Side-chain replacements in a minibinder against lumazine synthase

The starting design is a 63-residue minibinder modelled against 6,7-dimethyl-8-ribityllumazine synthase from Planctomycetota. Its second strand pairs with a target strand through backbone hydrogen bonds, while its helix lies against a target helix.

Target sequence: MPNLIEPATEVAKNARYAVVVAEWNRDDITQPLADGAVATLTGAGVPDDQIDVVWVPGAWEIPVVVQRLADTCRYGAIITLGAVIKGQTAHDHWINHGVTDALMRIATEHSLPVLFGVLMVDSREHAVARAGGAKGNKGAECAEAALRMVAILKSLPTS

Starting design: SRSGWVALSVRDDEDGDWDMLMVVLFAADSDDDAEALADAAYDLLVALAEERGDDYEVERSIS

Computed backbone of the complex, before any changes:
Amino acid sequence: MPNLIEPATEVAKNARYAVVVAEWNRDDITQPLADGAVATLTGAGVPDDQIDVVWVPGAWEIPVVVQRLADTCRYGAIITLGAVIKGQTAHDHWINHGVTDALMRIATEHSLPVLFGVLMVDSREHAVARAGGAKGNKGAECAEAALRMVAILKSLPTS
Amino acid sequence: SRSGWVALSVRDDEDGDWDMLMVVLFAADSDDDAEALADAAYDLLVALAEERGDDYEVERSIS
Repeated sequence: MPNLIEPATEVAKNARYAVVVAEWNRDDITQPLADGAVATLTGAGVPDDQIDVVWVPGAWEIPVVVQRLADTCRYGAIITLGAVIKGQTAHDHWINHGVTDALMRIATEHSLPVLFGVLMVDSREHAVARAGGAKGNKGAECAEAALRMVAILKSLPTS
Repeated sequence: SRSGWVALSVRDDEDGDWDMLMVVLFAADSDDDAEALADAAYDLLVALAEERGDDYEVERSIS
């Protein structure tokens, strides 16, 4: 019989979480994304003092902050939130590619789940719909994924 | 270690461009552990996308 590894969901609520969120597009998009992520973590039983929220100017600033947080070795997962709307900047494609590559390196170096919840969308309306609008809250869904990844990782055998 | 990602993209209509909504990034010490994380992330993102009724795509990669 193969060994079935069940997620350790109770362990996920005892972990520390960081939410690194961009101020670009804050009022109607990233603030609701952050609110959704925090509400999901607290709703799952994560104490308020185990959730660190860090606001950064834009998506380019996310990796250096994530690196510093990851280096503390205090976090079970790091959630990153933002919104890049097609055509808003001349660098929208380069920003997303560079940020994702940097976050992958950090996740690998620390065996640390990183949730890249930077919406890369066709329009502001698409982002708003998914930041607490008609299509739900992607920040909340990123927090749900973070809880799940922590639970799975904590359930895996250690060497 | 082995690293990977699972990404969720959606399209609101047949003629629209794909929006990328989320990427789960992870690493593990073994191939088996990386596959377990990828499976969990994949299944979760599919379930979330199906709940919303979007025209969606979930992709995964381990390297």

All structures and outcomes here are computed, and statements about binding describe the quality of a predicted interface, untested by experiment. Residues numbered up to 63 below are the binder's, and higher numbers are the target's.

Binder residues M20, V23 and L25 form the backbone bonds, to target M120, F116 and V114. On the binder's helix, L37, A41 and L44 cover a largely nonpolar surface around A145, M149 and I152. Toward the end of the helix, R52 forms a salt bridge with target E141, and D54 in the following loop pairs with R130 and K135. Each round modifies the best design so far, and only improvements are carried forward.

Round 1. There is reason to expect that L25→R makes binding much weaker. L25 rests against target L103, M104 and V114, and with arginine the binder has no reliable placement. The likely cause is the cost of burying a charge in this nonpolar patch.

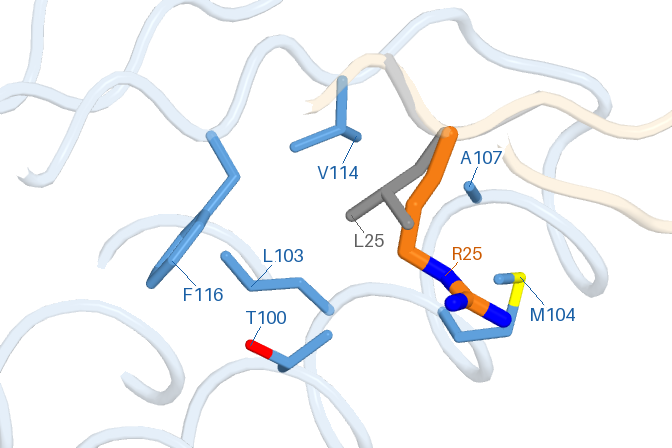
L25→R overlaid on the earlier pose near target L103, M104 and V114, with the old side chain gray, the new one orange and target residues blue. The close-ups each come from a single predicted structure, whose polar contacts are dashed; the discussion ignores those that don't recur across predictions.

Round 2. Once D12→Y/L21→E is introduced, the predicted interaction weakens sharply. D12 bonds to target H126 and R130, while L21 touches L119, R130 and K138. The variant cannot be positioned with confidence, and the loss of either a salt bridge or nonpolar packing could be responsible.

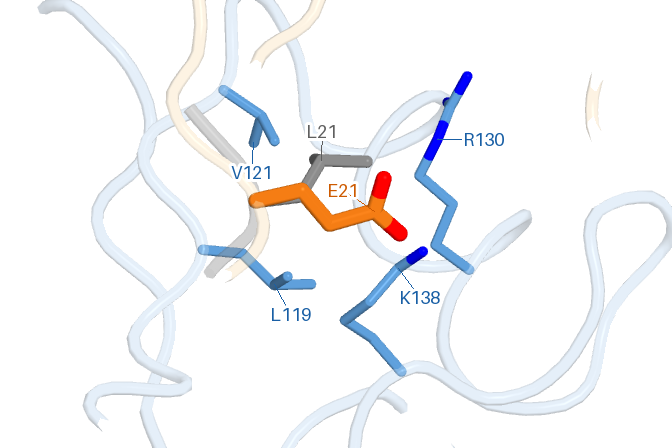
L21→E overlaid on the earlier pose, with target L119, V121, R130 and K138.

Round 3. Following S9→E/V10→T, predicted binding is greatly reduced. S9 has no steady target contact and V10 only grazes R130, so the contacts do not explain why the binder's placement becomes uncertain.

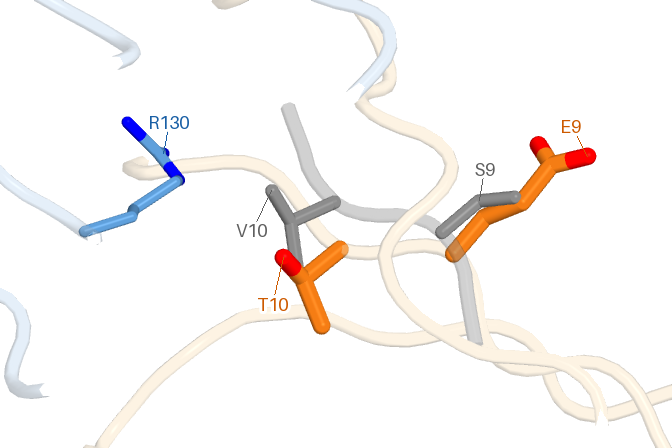
S9→E/V10→T with target R130.

Round 4. Modelled binding with M22→E/L25→K worsens greatly. M22 lies against target E141 and C142, so glutamate there may be repelled by E141, while lysine at 25 again brings charge to the nonpolar patch. No dependable complex emerges, and either replacement could account for that.

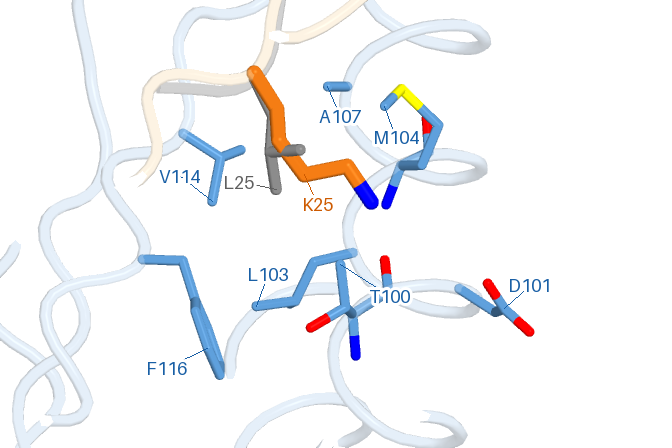
L25→K overlaid on the earlier pose, with target L103, M104, V114 and F116.

Round 5. R52→Y is a probable impairment to binding. Arginine hydrogen-bonds to the backbone of target K135 and pairs with E141, whereas tyrosine simply leans on K135 and G136. The salt bridge from D12 to R130 also disappears. Aromatic packing seems a poor substitute for these polar bonds.

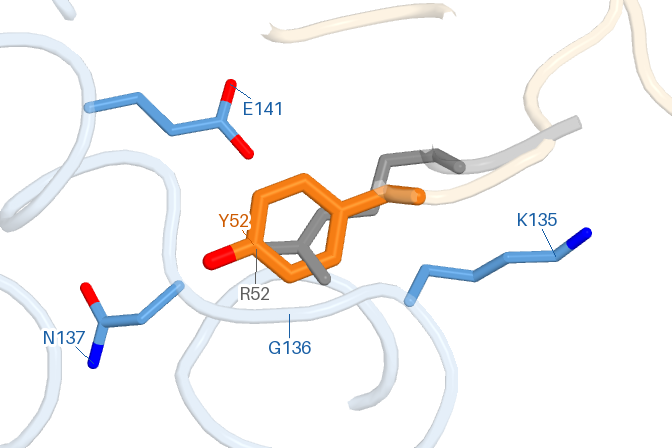
R52→Y with target K135, G136 and E141.

Round 6. There is reason to expect that L21→E/M22→N makes binding far weaker. The original side chains together cover target L119, C142 and their charged neighbours. Making both polar plausibly strips packing from the middle of the paired strand, and the variant finds no convincing fit.

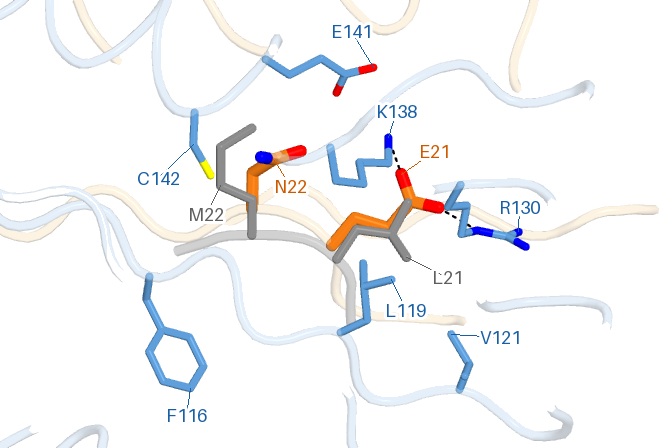
L21→E/M22→N with target L119, R130, K138, E141 and C142.

Round 7. Once A36→L is introduced, the computed interaction weakens. Alanine scarcely reaches target I152 and L156, and leucine does make contact with L156. Despite other new contacts, however, L44 loses E144 and D54 loses its salt bridge to R130. The added bulk may shift how the helix sits.

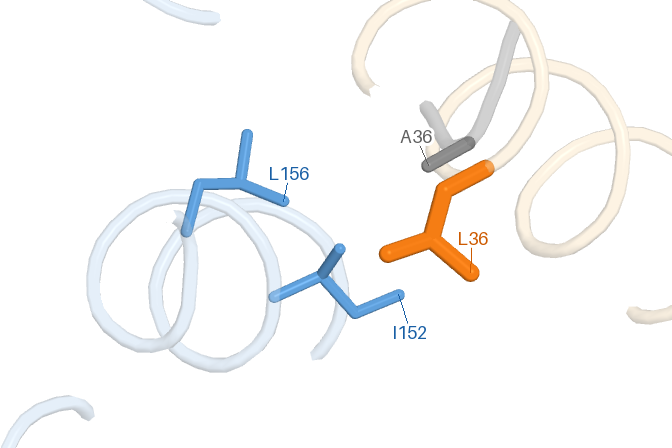
A36→L with target I152 and L156.

Round 8. Following L25→M/R52→N, predicted binding is enhanced, and this becomes the best design so far. Methionine keeps leucine's contacts and also reaches target T100 and F116, as a longer, flexible nonpolar chain can. Asparagine retains a hydrogen bond to the K135 backbone and exchanges the E141 salt bridge for a hydrogen bond. Either replacement may supply the gain, which comes even though D12 loses its salt bridge to R130.

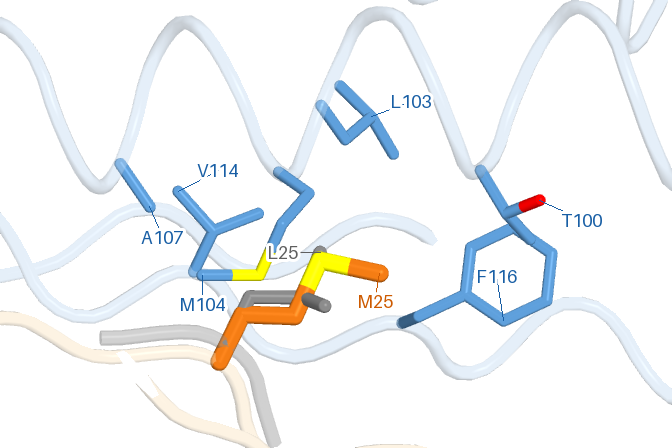
L25→M with target T100, L103, M104, V114 and F116.

Round 9. Modelled binding with D12→T/A40→L worsens greatly. D12 hydrogen-bonds to target H126, and A40 lightly brushes R148 and I152. The variant's position is unresolved. Threonine may forfeit the hydrogen bond, or leucine may crowd the facing helices.

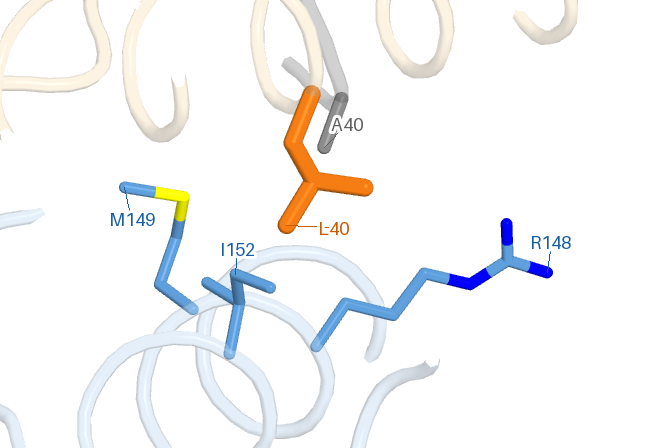
A40→L with target R148, M149 and I152.

Round 10. V10→T/M20→L is a probable improvement in binding, and both replacements are carried forward. Threonine, like valine, hardly meets target R130. Leucine keeps the backbone bond and packing with M120 but gives up F116, so the contacts offer no clear reason for the gain. Since T10 is tolerated here, S9→E becomes the likelier cause of the loss in round 3.

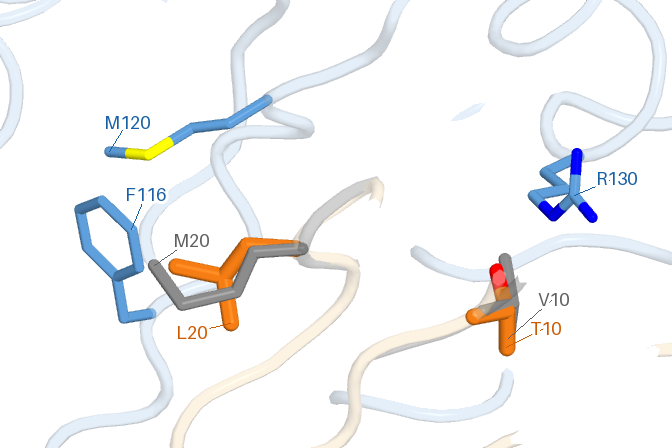
V10→T/M20→L with target F116, M120 and R130.

Round 11. There is reason to expect that T10→A makes binding stronger, and it joins the best design so far. Alanine also only skims target R130, and L21 loses its contact with L119. The benefit belongs to this replacement alone, but the contacts do not account for it.

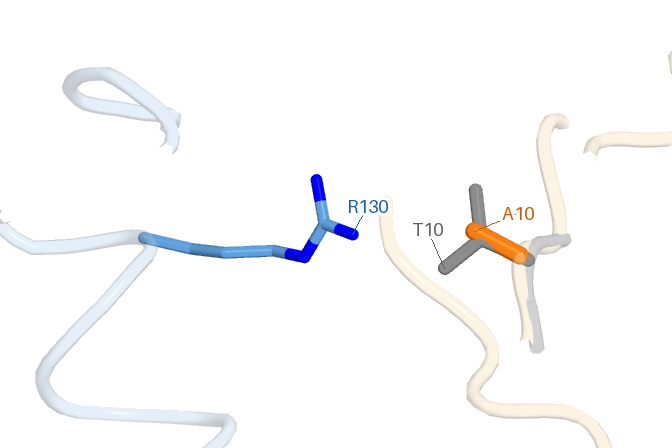
T10→A with target R130.

Round 12. Once N52→Y is introduced, the predicted interaction weakens. As in round 5, tyrosine rests on target K135 and G136 without bonding to E141 or the K135 backbone. Arginine and asparagine differ in size and charge, yet both make these bonds, which suggests that the bonds are what matters here.

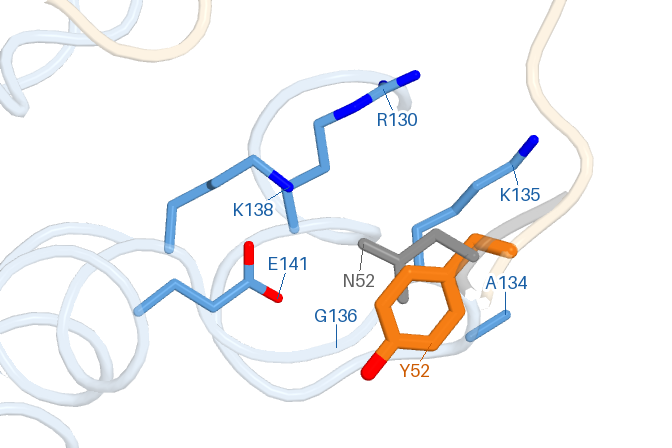
N52→Y with target K135, G136 and E141.

Round 13. Following D33→Q/A40→I, computed binding is greatly reduced. Glutamine keeps target L156 and adds a hydrogen bond to the P157 backbone, while isoleucine presses against R148 and I152. These added contacts leave the loss unexplained. Round 9 also enlarges A40, hinting that bulk there is unwelcome, although neither round isolates it.

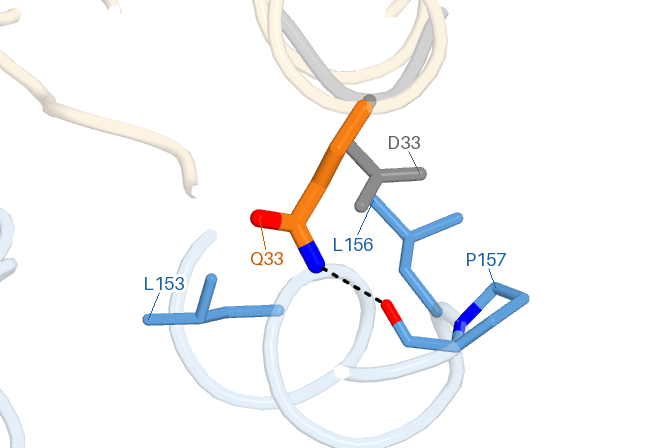
D33→Q with target L153, L156 and P157.

Round 14. Predicted binding with L20→T holds about level, so L20 stays. Threonine preserves both the packing and the backbone hydrogen bond with target M120. This position may depend more on strand pairing than on a particular side chain.

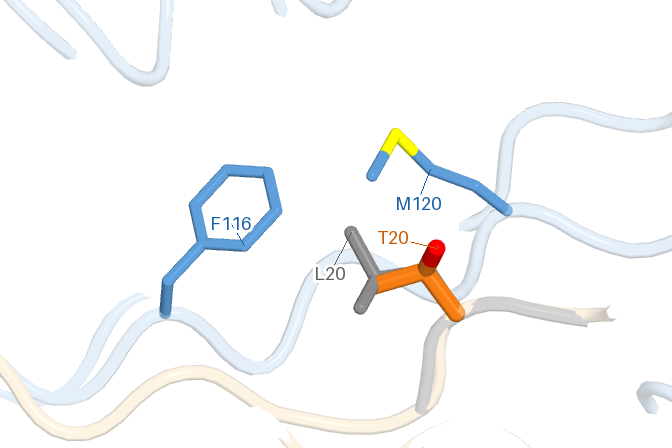
L20→T with target F116 and M120.

Round 15. L44→V is a probable impairment to binding. Leucine contacts target E144 and A145, whereas valine contacts A145 and R148. Valine's shorter reach may be the cause, as may its branching near the backbone, which suits a helix less well.

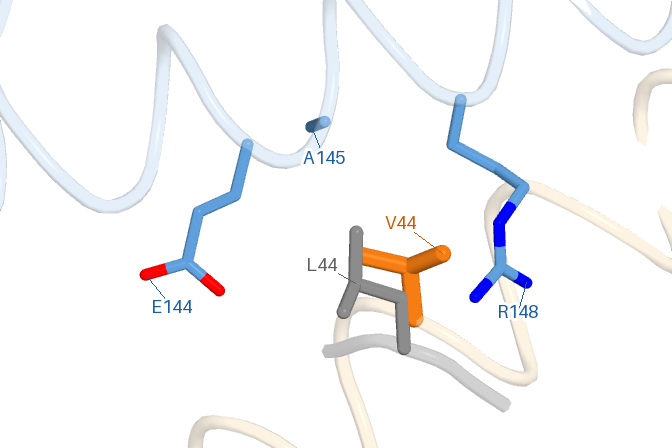
L44→V with target E144, A145 and R148.

Round 16. There is reason to expect that D54→W makes binding much weaker. Aspartate forms salt bridges with target R130 and K135, which a bulky, neutral tryptophan cannot reproduce. The variant has no trustworthy bound arrangement, suggesting that this charge pairing helps anchor the binder.

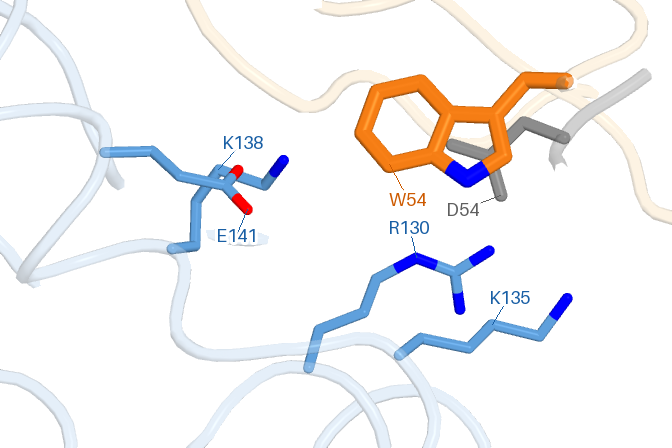
D54→W with target R130, K135, K138 and E141.

Round 17. Once M22→R/L48→K is introduced, the modelled interaction weakens severely. Both original residues touch target E141, and M22 also meets K138 and C142. Positive charges might seem suited to E141, but the binder no longer settles into a well-defined position. Lost nonpolar packing or repulsion from K138 may outweigh any attraction.

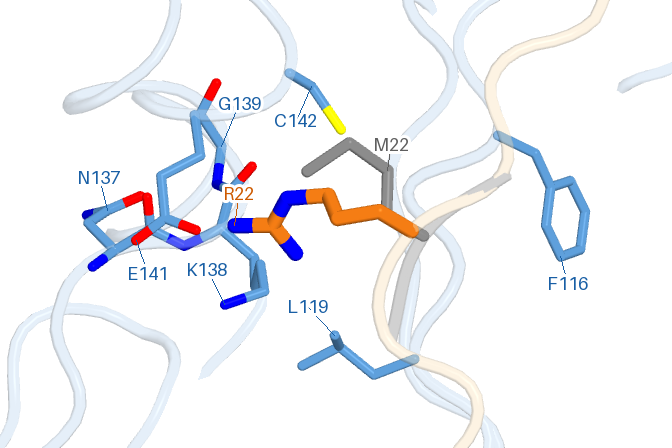
M22→R overlaid on the earlier pose, with target K138, E141 and C142.

Round 18. Following V23→L/D33→V, predicted binding is essentially unaltered, and the pair is not kept. Leucine maintains its hold on target F116 and adds T100, while valine touches L156 as aspartate does. Elsewhere, the salt bridge to target K86 passes from D17 to D19. The changes may be individually minor or may cancel.

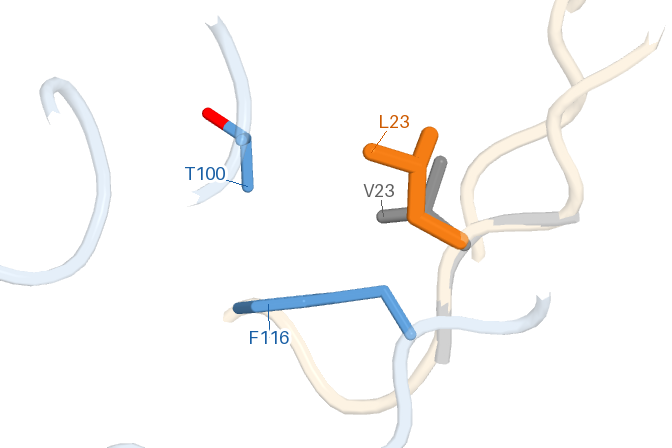
V23→L with target T100 and F116.

The best design overall is that of round 11, carrying V10→A/M20→L/L25→M/R52→N. It is predicted to bind far better than the starting design, with a confidently modelled interface.

Final design: SRSGWVALSARDDEDGDWDLLMVVMFAADSDDDAEALADAAYDLLVALAEENGDDYEVERSIS

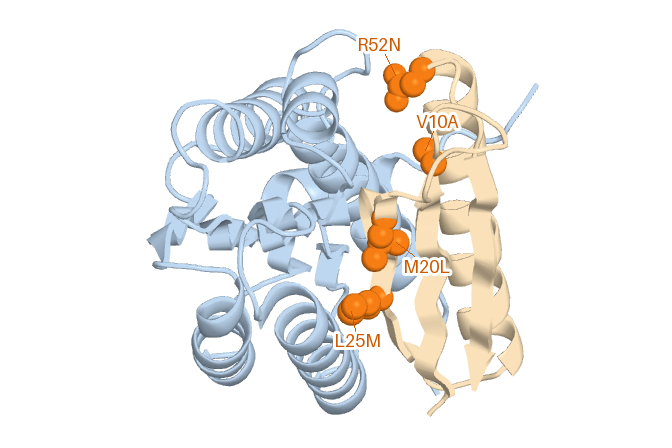
The whole final complex, with the target pale blue, the binder pale orange and the side chains that differ from the start as orange spheres.

For this target, the predictions favor a binder strand that pairs with V114, F116 and M120 and carries nonpolar side chains at positions 21, 22 and 25. Methionine at 25 fits the patch around target L103 and M104. Every variant that puts a charge at one of these positions fares far worse, even with an opposite charge nearby. Positions 20 and 23 appear more forgiving, and alanine is preferred to threonine at the peripheral position 10.

Along the binder's helix, the favored design keeps L37 and A41 against target M149, leucine at 44 against A145, and L48 against E141. Beyond them, the predictions favor a side chain at 52 that bonds to both E141 and the K135 backbone, and aspartate at 54 to pair with R130 and K135. They argue against aromatic replacements at 52 and 54, shortening L44, and adding bulk at 36 or, less certainly, at 40, even where that bulk creates new contacts.